# Antibody recognition of an Aggregatibacter UPF0033 domain

A loop proline, set between a cysteine and a leucine-rich helix, marks the site considered here on the UPF0033 domain-containing protein from Aggregatibacter. The binder is an antibody Fv.

Target sequence: MEYQLDTREYRCPLPLLMTKNAVNTLAPNDVLTVWLATESDIEDFRLFCEAQQLFIDFEDQAQRILKIKKKCE

Starting Fv: VH: EVQLVQSGAEVKKPGESLKISCKGSGYGSSVYFIGWVRQMPGKGLEWMGLILMISGRTEYSPSFQGQVTISADKSITTAYLQWSSLKASDTAMYYCARWDLDDPLLIMSWGQGTLVTVSS VL: DIVMTQTPLSSPVTLGQPASISCRSSQSLLFSGGPNLLSWLQQRPGQPPRLLIYEASRRASGVPDRFSGSGAGTDFTLKISRVEAEDVGVYYCMQHFPTPFTFGGGTKVEIK

Structure prediction before any mutation:
């Protein structure tokens, strides 16, 4: 399944919190597309994904989009 | 279990600098914020700002922007609150608190507090 | 900034009787796909704050079941079903929806 999460209207720490909450409900092979606020640092999300054993399937820094899925099926 | 241990009480004069600390220990999560909260004598709680420990990014309450500096040393799991020039009105109890972004989400742990007294 | 309005300011209660504390936010604390970002804290005399309730209604570890939280959006309530002597202190609601995080003004619970 593919899900969308728009964080563009939210400030720290909400984009990370919203992302963590959303990934908690992902099944294996689900993809979460996250739209990042201008003030969000993509590196924070990369570090978050690393620490949470999540895979960034796609990243577009110019469009400020991440596609995230769980590692290991 | 996460524990937050703050540095000891401080007695200072106006105009002096100060840096107080908040050290985390115990079984820890990998993604969390440390925030600082002021409680003036006999008053309620005021959020001052936070630092995302994994990256060092900070966010301040407008009331405290430019008044204090929040920083961290990730290698020793310690966050800091710093004044370049203390005022008598900075006399208060200062708490650090930790928000975990791991399971369970947004669990909050509190340090024991650091009493700062600024008097002439 | 989100204003948190807490009532009453003081709640003197007979031991063993219930207490109810209200917290109202100036904006909804429910974010898309998530819980209400509202916590209740207890501060006993001379002690740091302690988390009682998170996500508006979930009890933190070690918190007795006489404490319960309810509400959604902008209106929240903390209830103590039977006040005990150890419950004396000041209770705060706190929102951590957007920065700056904000607290209610506090409610002092004391035994009559």
């Amino acid at each position: 399944m593919e899900y969308q999460l728009d964080t563009r209207e939210y400030r720290c720490p909400l984009p990370l919190l919203m992302t963590k909450n959303a990934v908690n409900t992902l099944a294996p092979n689900d993809v979460l597309t996250v739209w990042l606020a201008t003030e969000s640092d993509i590196e924070d999300f990369r570090l978050f994904c690393e620490a949470q054993q999540l895979f960034i399937d796609f990243e577009d820094q110019a469009q400020r989009i991440l596609k995230i899925k769980k590692k290991c099926e | 279990e996460v524990q937050l241990v703050q540095s000891g009480a401080e007695v200072k004069k106006p105009g002096e600098s100060l840096k107080i600390s908040c050290k985390g220990s115990g079984y820890g999560s990998s993604v969390y914020f440390i925030g600082w909260v002021r409680q003036m004598p006999g008053k309620g709680l005021e959020w001052m700002g936070l630092i995302l420990m994994i990256s060092g990014r900070t966010e301040y309450s407008p009331s405290f922007q430019g008044q204090v500096t929040i920083s961290a040393d990730k290698s020793i799991t310690t966050a800091y609150l710093q004044w370049s020039s203390l005022k008598a009105s900075d006399t208060a109890m200062y708490y650090c608190a930790r928000w975990d972004l791991d399971d369970p989400l947004l669990i909050m742990s509190w340090g024991q507090g650091t009493l700062v007294t600024v008097s002439s | 900034d989100i204003v948190m309005t807490q009532t009453p300011l003081s709640s003197p209660v007979t031991l063993g009787q219930p207490a109810s504390i209200s917290c109202r936010s100036s904006q909804s604390l429910l974010f898309s796909g998530g819980p209400n970002l509202l916590s209740w804290l207890q501060q006993r005399p001379g002690q740091p704050p302690r988390l009682l309730i998170y996500e508006a209604s979930r009890r933190a570890s070690g918190v007795p079941d006489r404490f319960s939280g309810s509400g959604a959006g902008t209106d929240f309530t903390l209830k103590i079903s039977r006040v005990e002597a150890e419950d004396v202190g000041v209770y705060y609601c706190m929102q951590h929806f957007p920065t700056p995080f904000t607290f209610g003004g506090g409610t002092k619970v004391e035994i009559k």

Structures and outcomes alike are computed rather than measured, each effect coming from a comparison of predicted interfaces. Binder residues are labelled VH or VL and numbered sequentially along each chain; unlabelled residues belong to the target. Each variant is built on the best design so far, called the reference.

## 1. VH L106M + VL H96W

The VH L106M + VL H96W variant is predicted to bind about as well as the reference. Methionine keeps the leucine's contact with Leu17, which tryptophan also reaches where histidine had no steady partner. The added packing may be offset by loss of the hydrogen bond from VL Thr99 to the Cys12 backbone. Neither substitution is kept.

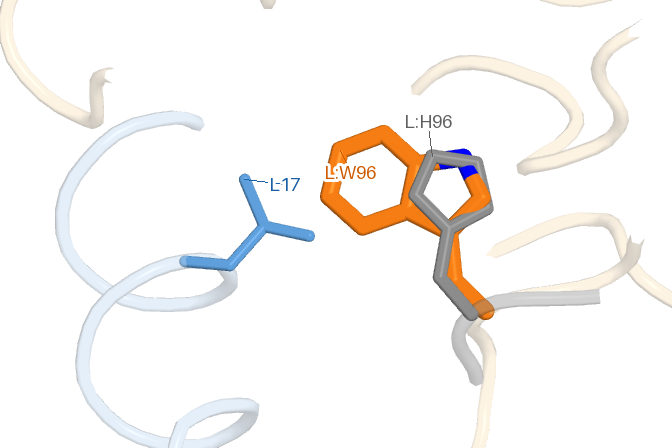
VL H96W beside Leu17, with the old side chain gray, the new one orange and target residues blue. In every panel, a dashed line is a polar contact in that particular model; the text counts only contacts that most of the models share.

## 2. VH I54T

Given VH I54T, the binder is expected to bind much as before. Threonine lies against Leu47 as isoleucine does, suggesting that a smaller, partly polar side chain suffices here. The reference stands.

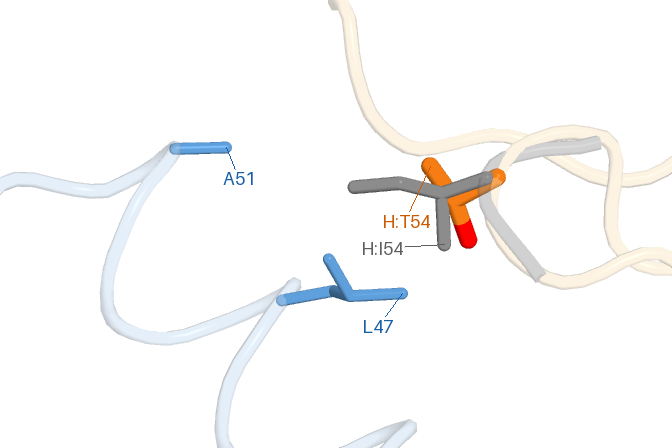
VH I54T with Leu47 and Ala51.

## 3. VL F101V

Relative to the reference, VL F101V weakens the predicted association and is dropped. The phenylalanine rests on Pro13, and aromatic faces pair well with proline rings. Valine may be too short to replace it, though the variant cannot be placed reliably on the target.

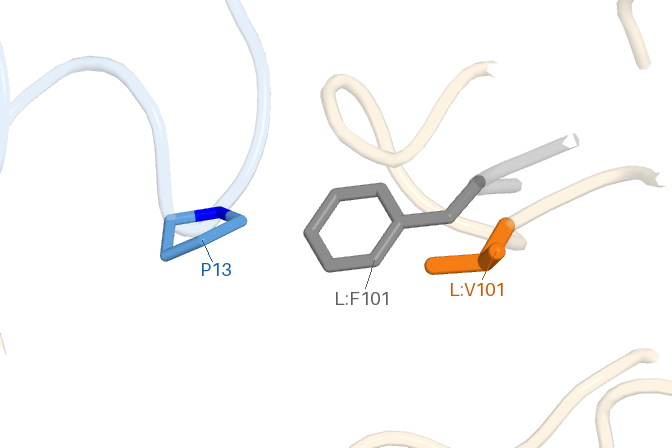
VL F101V with Pro13.

## 4. VH L101E + VL F31R

The binder carrying VH L101E + VL F31R roughly matches the reference in modelled binding and is not retained. Glutamate leaves Leu16 and Leu17 for Lys20, while arginine gives up Met18 and Asn21 and only grazes Glu9. The Fv shifts, bringing VH Phe33 and VH Trp99 onto Leu17, which may compensate.

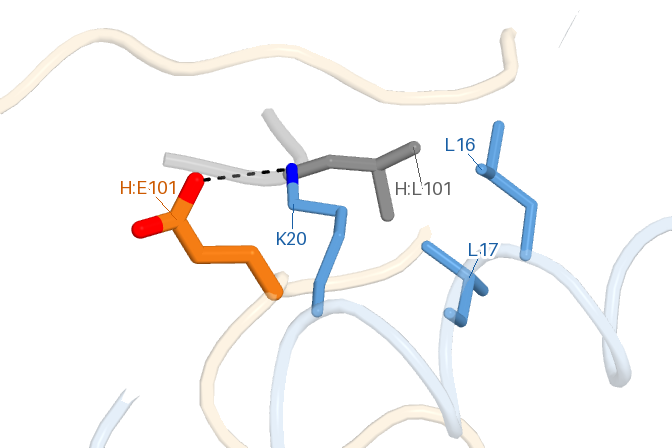
VH L101E with Leu16, Leu17 and Lys20.

## 5. VH D102Y + VL S32Q

With VH D102Y + VL S32Q in place, predicted engagement is worse, so the reference stays. The original aspartate brushes Lys20 and Gln52, and the serine has no lasting contact. No dependable model of the new complex emerges, leaving the loss unexplained.

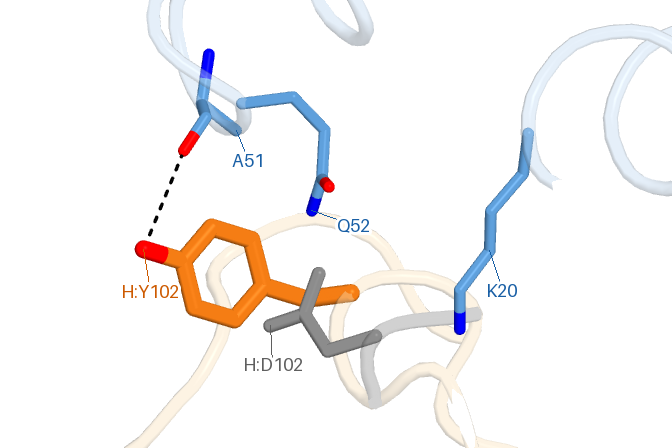
VH D102Y with Lys20, Ala51 and Gln52.

## 6. VL F31L + VL F97Y

Carrying VL F31L + VL F97Y, the binder is expected to attach about as firmly as the reference. Leucine keeps Met18 but loses Asn21; tyrosine keeps Leu14 but loses Tyr10. The surviving hydrophobic contacts may be the ones that matter more. The pair is set aside.

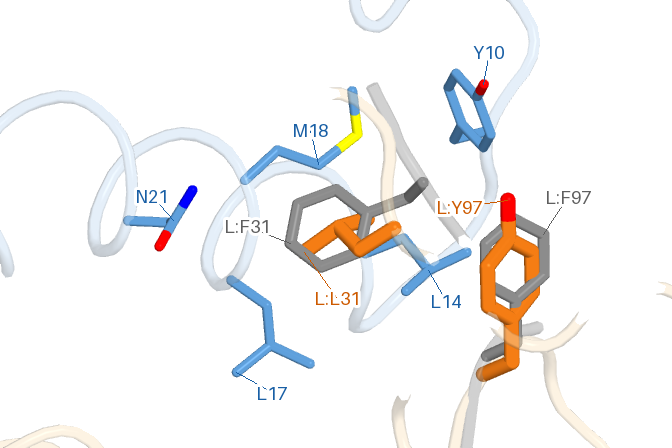
VL F31L + VL F97Y with Tyr10, Leu14, Leu17, Met18 and Asn21.

## 7. VH F33Y + VL P98Q

The VH F33Y + VL P98Q variant is predicted to be a far stronger binder and becomes the reference. Tyrosine preserves the aromatic contact with Pro13 and extends it to Cys12. Glutamine lies against Arg11, whereas proline only skims Leu14. VL Phe31 and VL Leu37 also settle onto Leu14, although VL Thr99 loses its hydrogen bond to Cys12. Fuller coverage of the loop plausibly explains the gain, which cannot be assigned to either substitution alone.

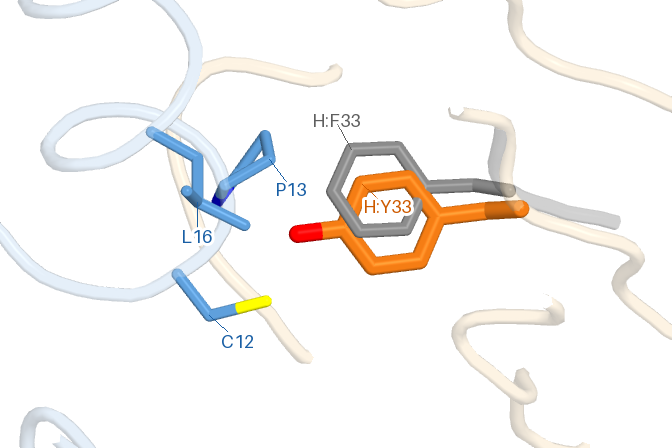
VH F33Y with Cys12, Pro13 and Leu16.

## 8. VH P104F

Given VH P104F, the binder is expected to bind better, and this variant becomes the reference. Proline scarcely reaches Asn21, but phenylalanine meets both Asn21 and Leu17. Elsewhere, VH Ile54 and VH Leu101 gain Phe48 and VH Leu105 gains Pro13, while a few contacts lapse, including that of VH Leu106 with Leu17. The larger ring probably buries more of the hydrophobic helix face, and removing proline may let CDR-H3 resettle.

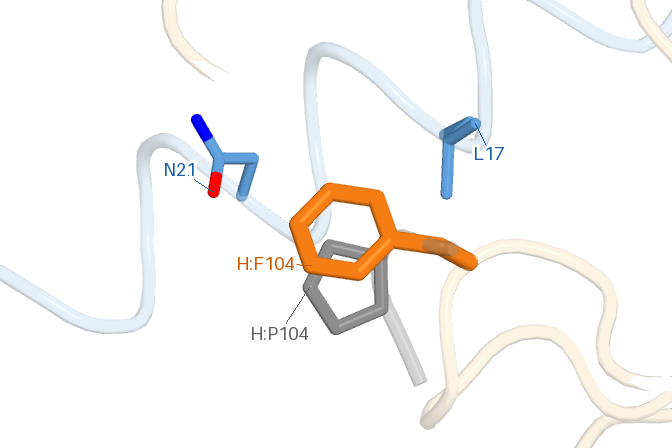
VH P104F with Leu17 and Asn21.

## 9. VH L105F + VL L37F

Relative to the reference, VH L105F + VL L37F weakens the computed association and is discarded. The VL phenylalanine turns glancing contacts with Leu14 and Leu17 into packing, but the VH phenylalanine loses the leucine's hold on Pro13 and Leu17. A salt bridge from VH Asp102 to Lys20 also disappears. Two added rings may crowd this region.

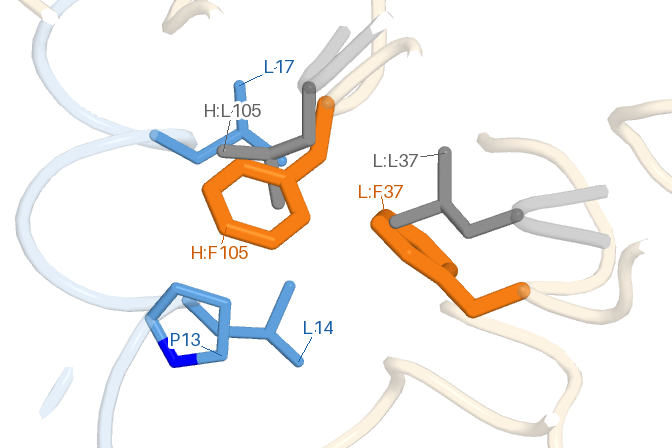
VH L105F + VL L37F with Pro13, Leu14 and Leu17.

## 10. VH Y33M + VL F31N

The binder carrying VH Y33M + VL F31N falls far below the reference in predicted binding and is dropped. Methionine still touches Pro13, though without an aromatic face. Asparagine retains Leu14 but surrenders Leu17, Met18 and Asn21, and CDR-H3 loses packing too. Reduced hydrophobic burial is a likely cause, with either substitution potentially responsible.

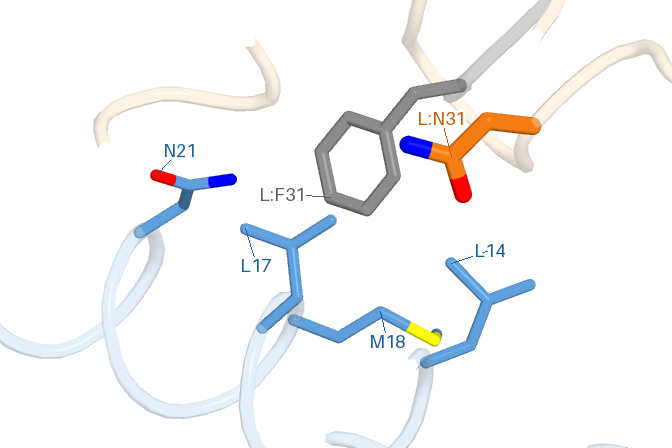
VL F31N with Leu14, Leu17, Met18 and Asn21.

## 11. VH R57H + VL F97Y

With VH R57H + VL F97Y in place, predicted engagement improves, and both substitutions enter the reference. Histidine replaces arginine's salt bridge to Asp44 with a hydrogen bond and lets go of Asp41. Tyrosine sits on Leu14 as phenylalanine does. A compact partner may suit Asp44 better than a long, flexible one, but the contacts do not reveal which substitution helps.

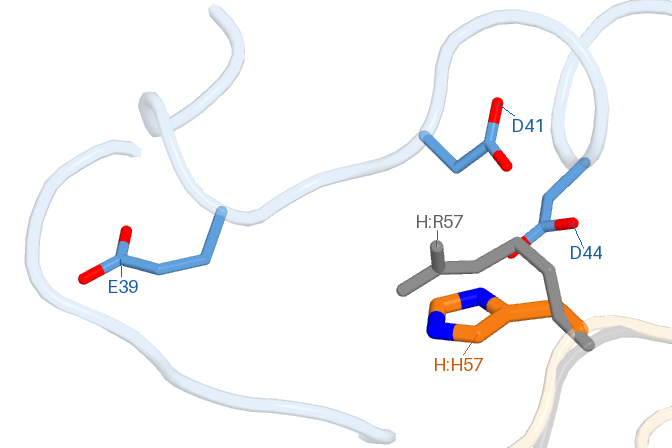
VH R57H with Glu39, Asp41 and Asp44.

## 12. VH L101N + VL P100G

Carrying VH L101N + VL P100G, the binder is expected to attach far less firmly, so the reference holds. Leucine spans Leu16, Leu17, Lys20 and Phe48, whereas asparagine makes only fleeting contacts. Glycine loses proline's faint touch on Arg11 and may loosen CDR-L3. The Fv shifts and the Lys20 salt bridge breaks, consistent with a lost hydrophobic anchor, a more mobile loop, or both.

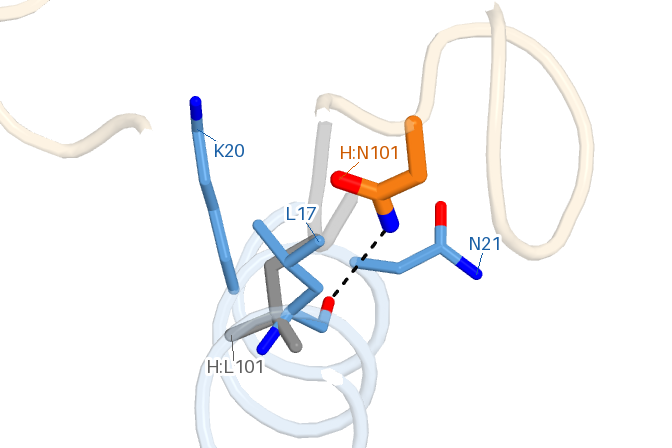
VH L101N with Leu17, Lys20 and Asn21, the old binder superimposed on the new pose.

## 13. VH D102Y + VL Q98D

The VH D102Y + VL Q98D variant is predicted to be a far weaker binder and is not kept. Tyrosine exchanges the Lys20 salt bridge for hydrogen bonds with Lys20 and Gln52 and packing against Phe48. The new VL aspartate pairs its charge with Arg11, where glutamine simply packs. These seemingly favorable contacts do not explain the decline. VH D102Y also features in variant 5, casting suspicion on it without isolating it.

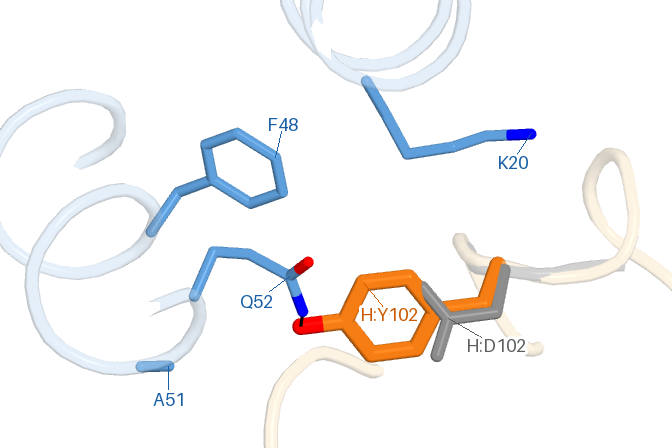
VH D102Y with Lys20, Phe48, Ala51 and Gln52.

## 14. VH S55Y + VH F104D

Given VH S55Y + VH F104D, the binder is expected to bind far worse, and the reference remains. Tyrosine abandons serine's hydrogen bond to Asp44 and leans on Glu43 and Leu47. Aspartate stays against Leu17 and takes over the Lys20 salt bridge from VH Asp102. Both the missing hydrogen bond and a charge beside leucine could be costly.

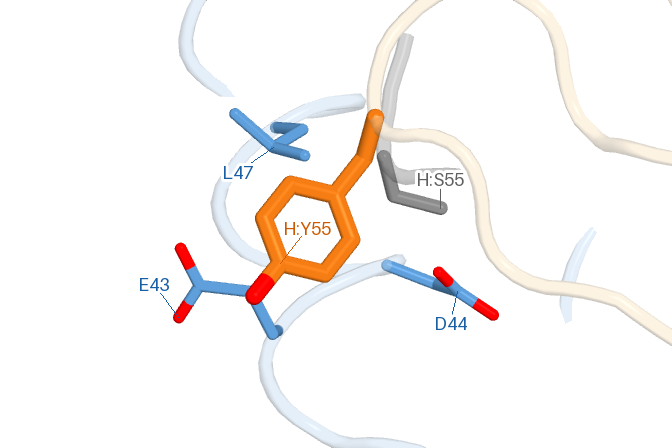
VH S55Y with Glu43, Asp44 and Leu47.

## 15. VH H57R + VH L105H

Relative to the reference, VH H57R + VH L105H greatly weakens the modelled association and is rejected. Arginine restores the Asp44 salt bridge in place of a hydrogen bond, but the new histidine loses the leucine's contacts with Pro13 and Leu17. As in variant 9, replacing VH Leu105 accompanies a decline, although the reversion to arginine may contribute.

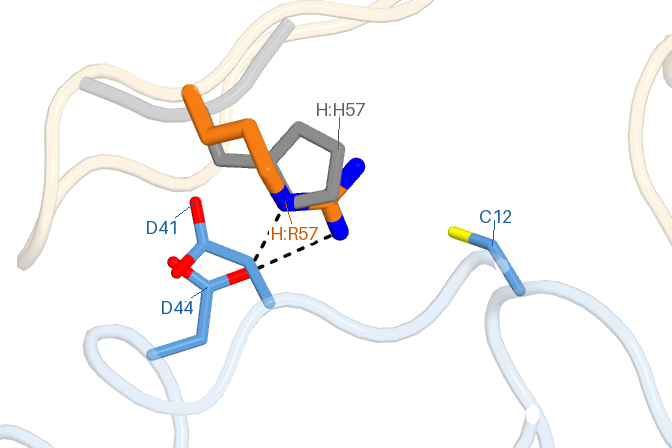
VH H57R with Cys12, Asp41 and Asp44.

## What the target wants from a binder

The best design, variant 11, combines VH F33Y + R57H + P104F with VL F97Y + P98Q. Its interface is confidently modelled, and its predicted binding far exceeds that of the starting Fv.

Final Fv: VH: EVQLVQSGAEVKKPGESLKISCKGSGYGSSVYYIGWVRQMPGKGLEWMGLILMISGHTEYSPSFQGQVTISADKSITTAYLQWSSLKASDTAMYYCARWDLDDFLLIMSWGQGTLVTVSS VL: DIVMTQTPLSSPVTLGQPASISCRSSQSLLFSGGPNLLSWLQQRPGQPPRLLIYEASRRASGVPDRFSGSGAGTDFTLKISRVEAEDVGVYYCMQHYQTPFTFGGGTKVEIK

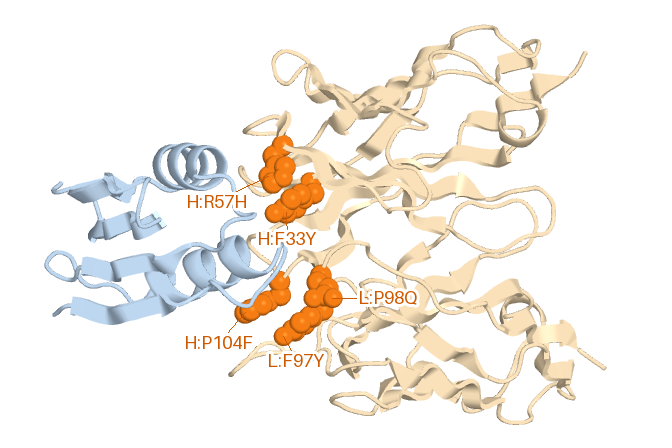
The final complex, with the target pale blue, the binder pale orange and side chains that differ from the start as orange spheres.

The predictions favor aromatic rings around Pro13, supplied by VH Tyr33 and VL Phe101, with VL Gln98 and VL Thr99 lying along Arg11 and Cys12. Across the helix bearing Leu14, Leu17 and Met18, they favor hydrophobic cover from VH Leu101, VH Phe104, VH Leu105, VL Phe31 and VL Tyr97. At the charged margins they favor compact polar partners: VH Ser55 and VH His57 for Asp44, and VH Asp102 for Lys20.

They argue against shrinking VL Phe101, putting rings at VH positions 55, 102 or 105, or making the hydrophobic cover polar, although variant 4 tolerates charges there with a shifted pose. Most of these preferences rest on paired substitutions and remain tentative for individual positions. An added salt bridge is no assurance of better predicted binding.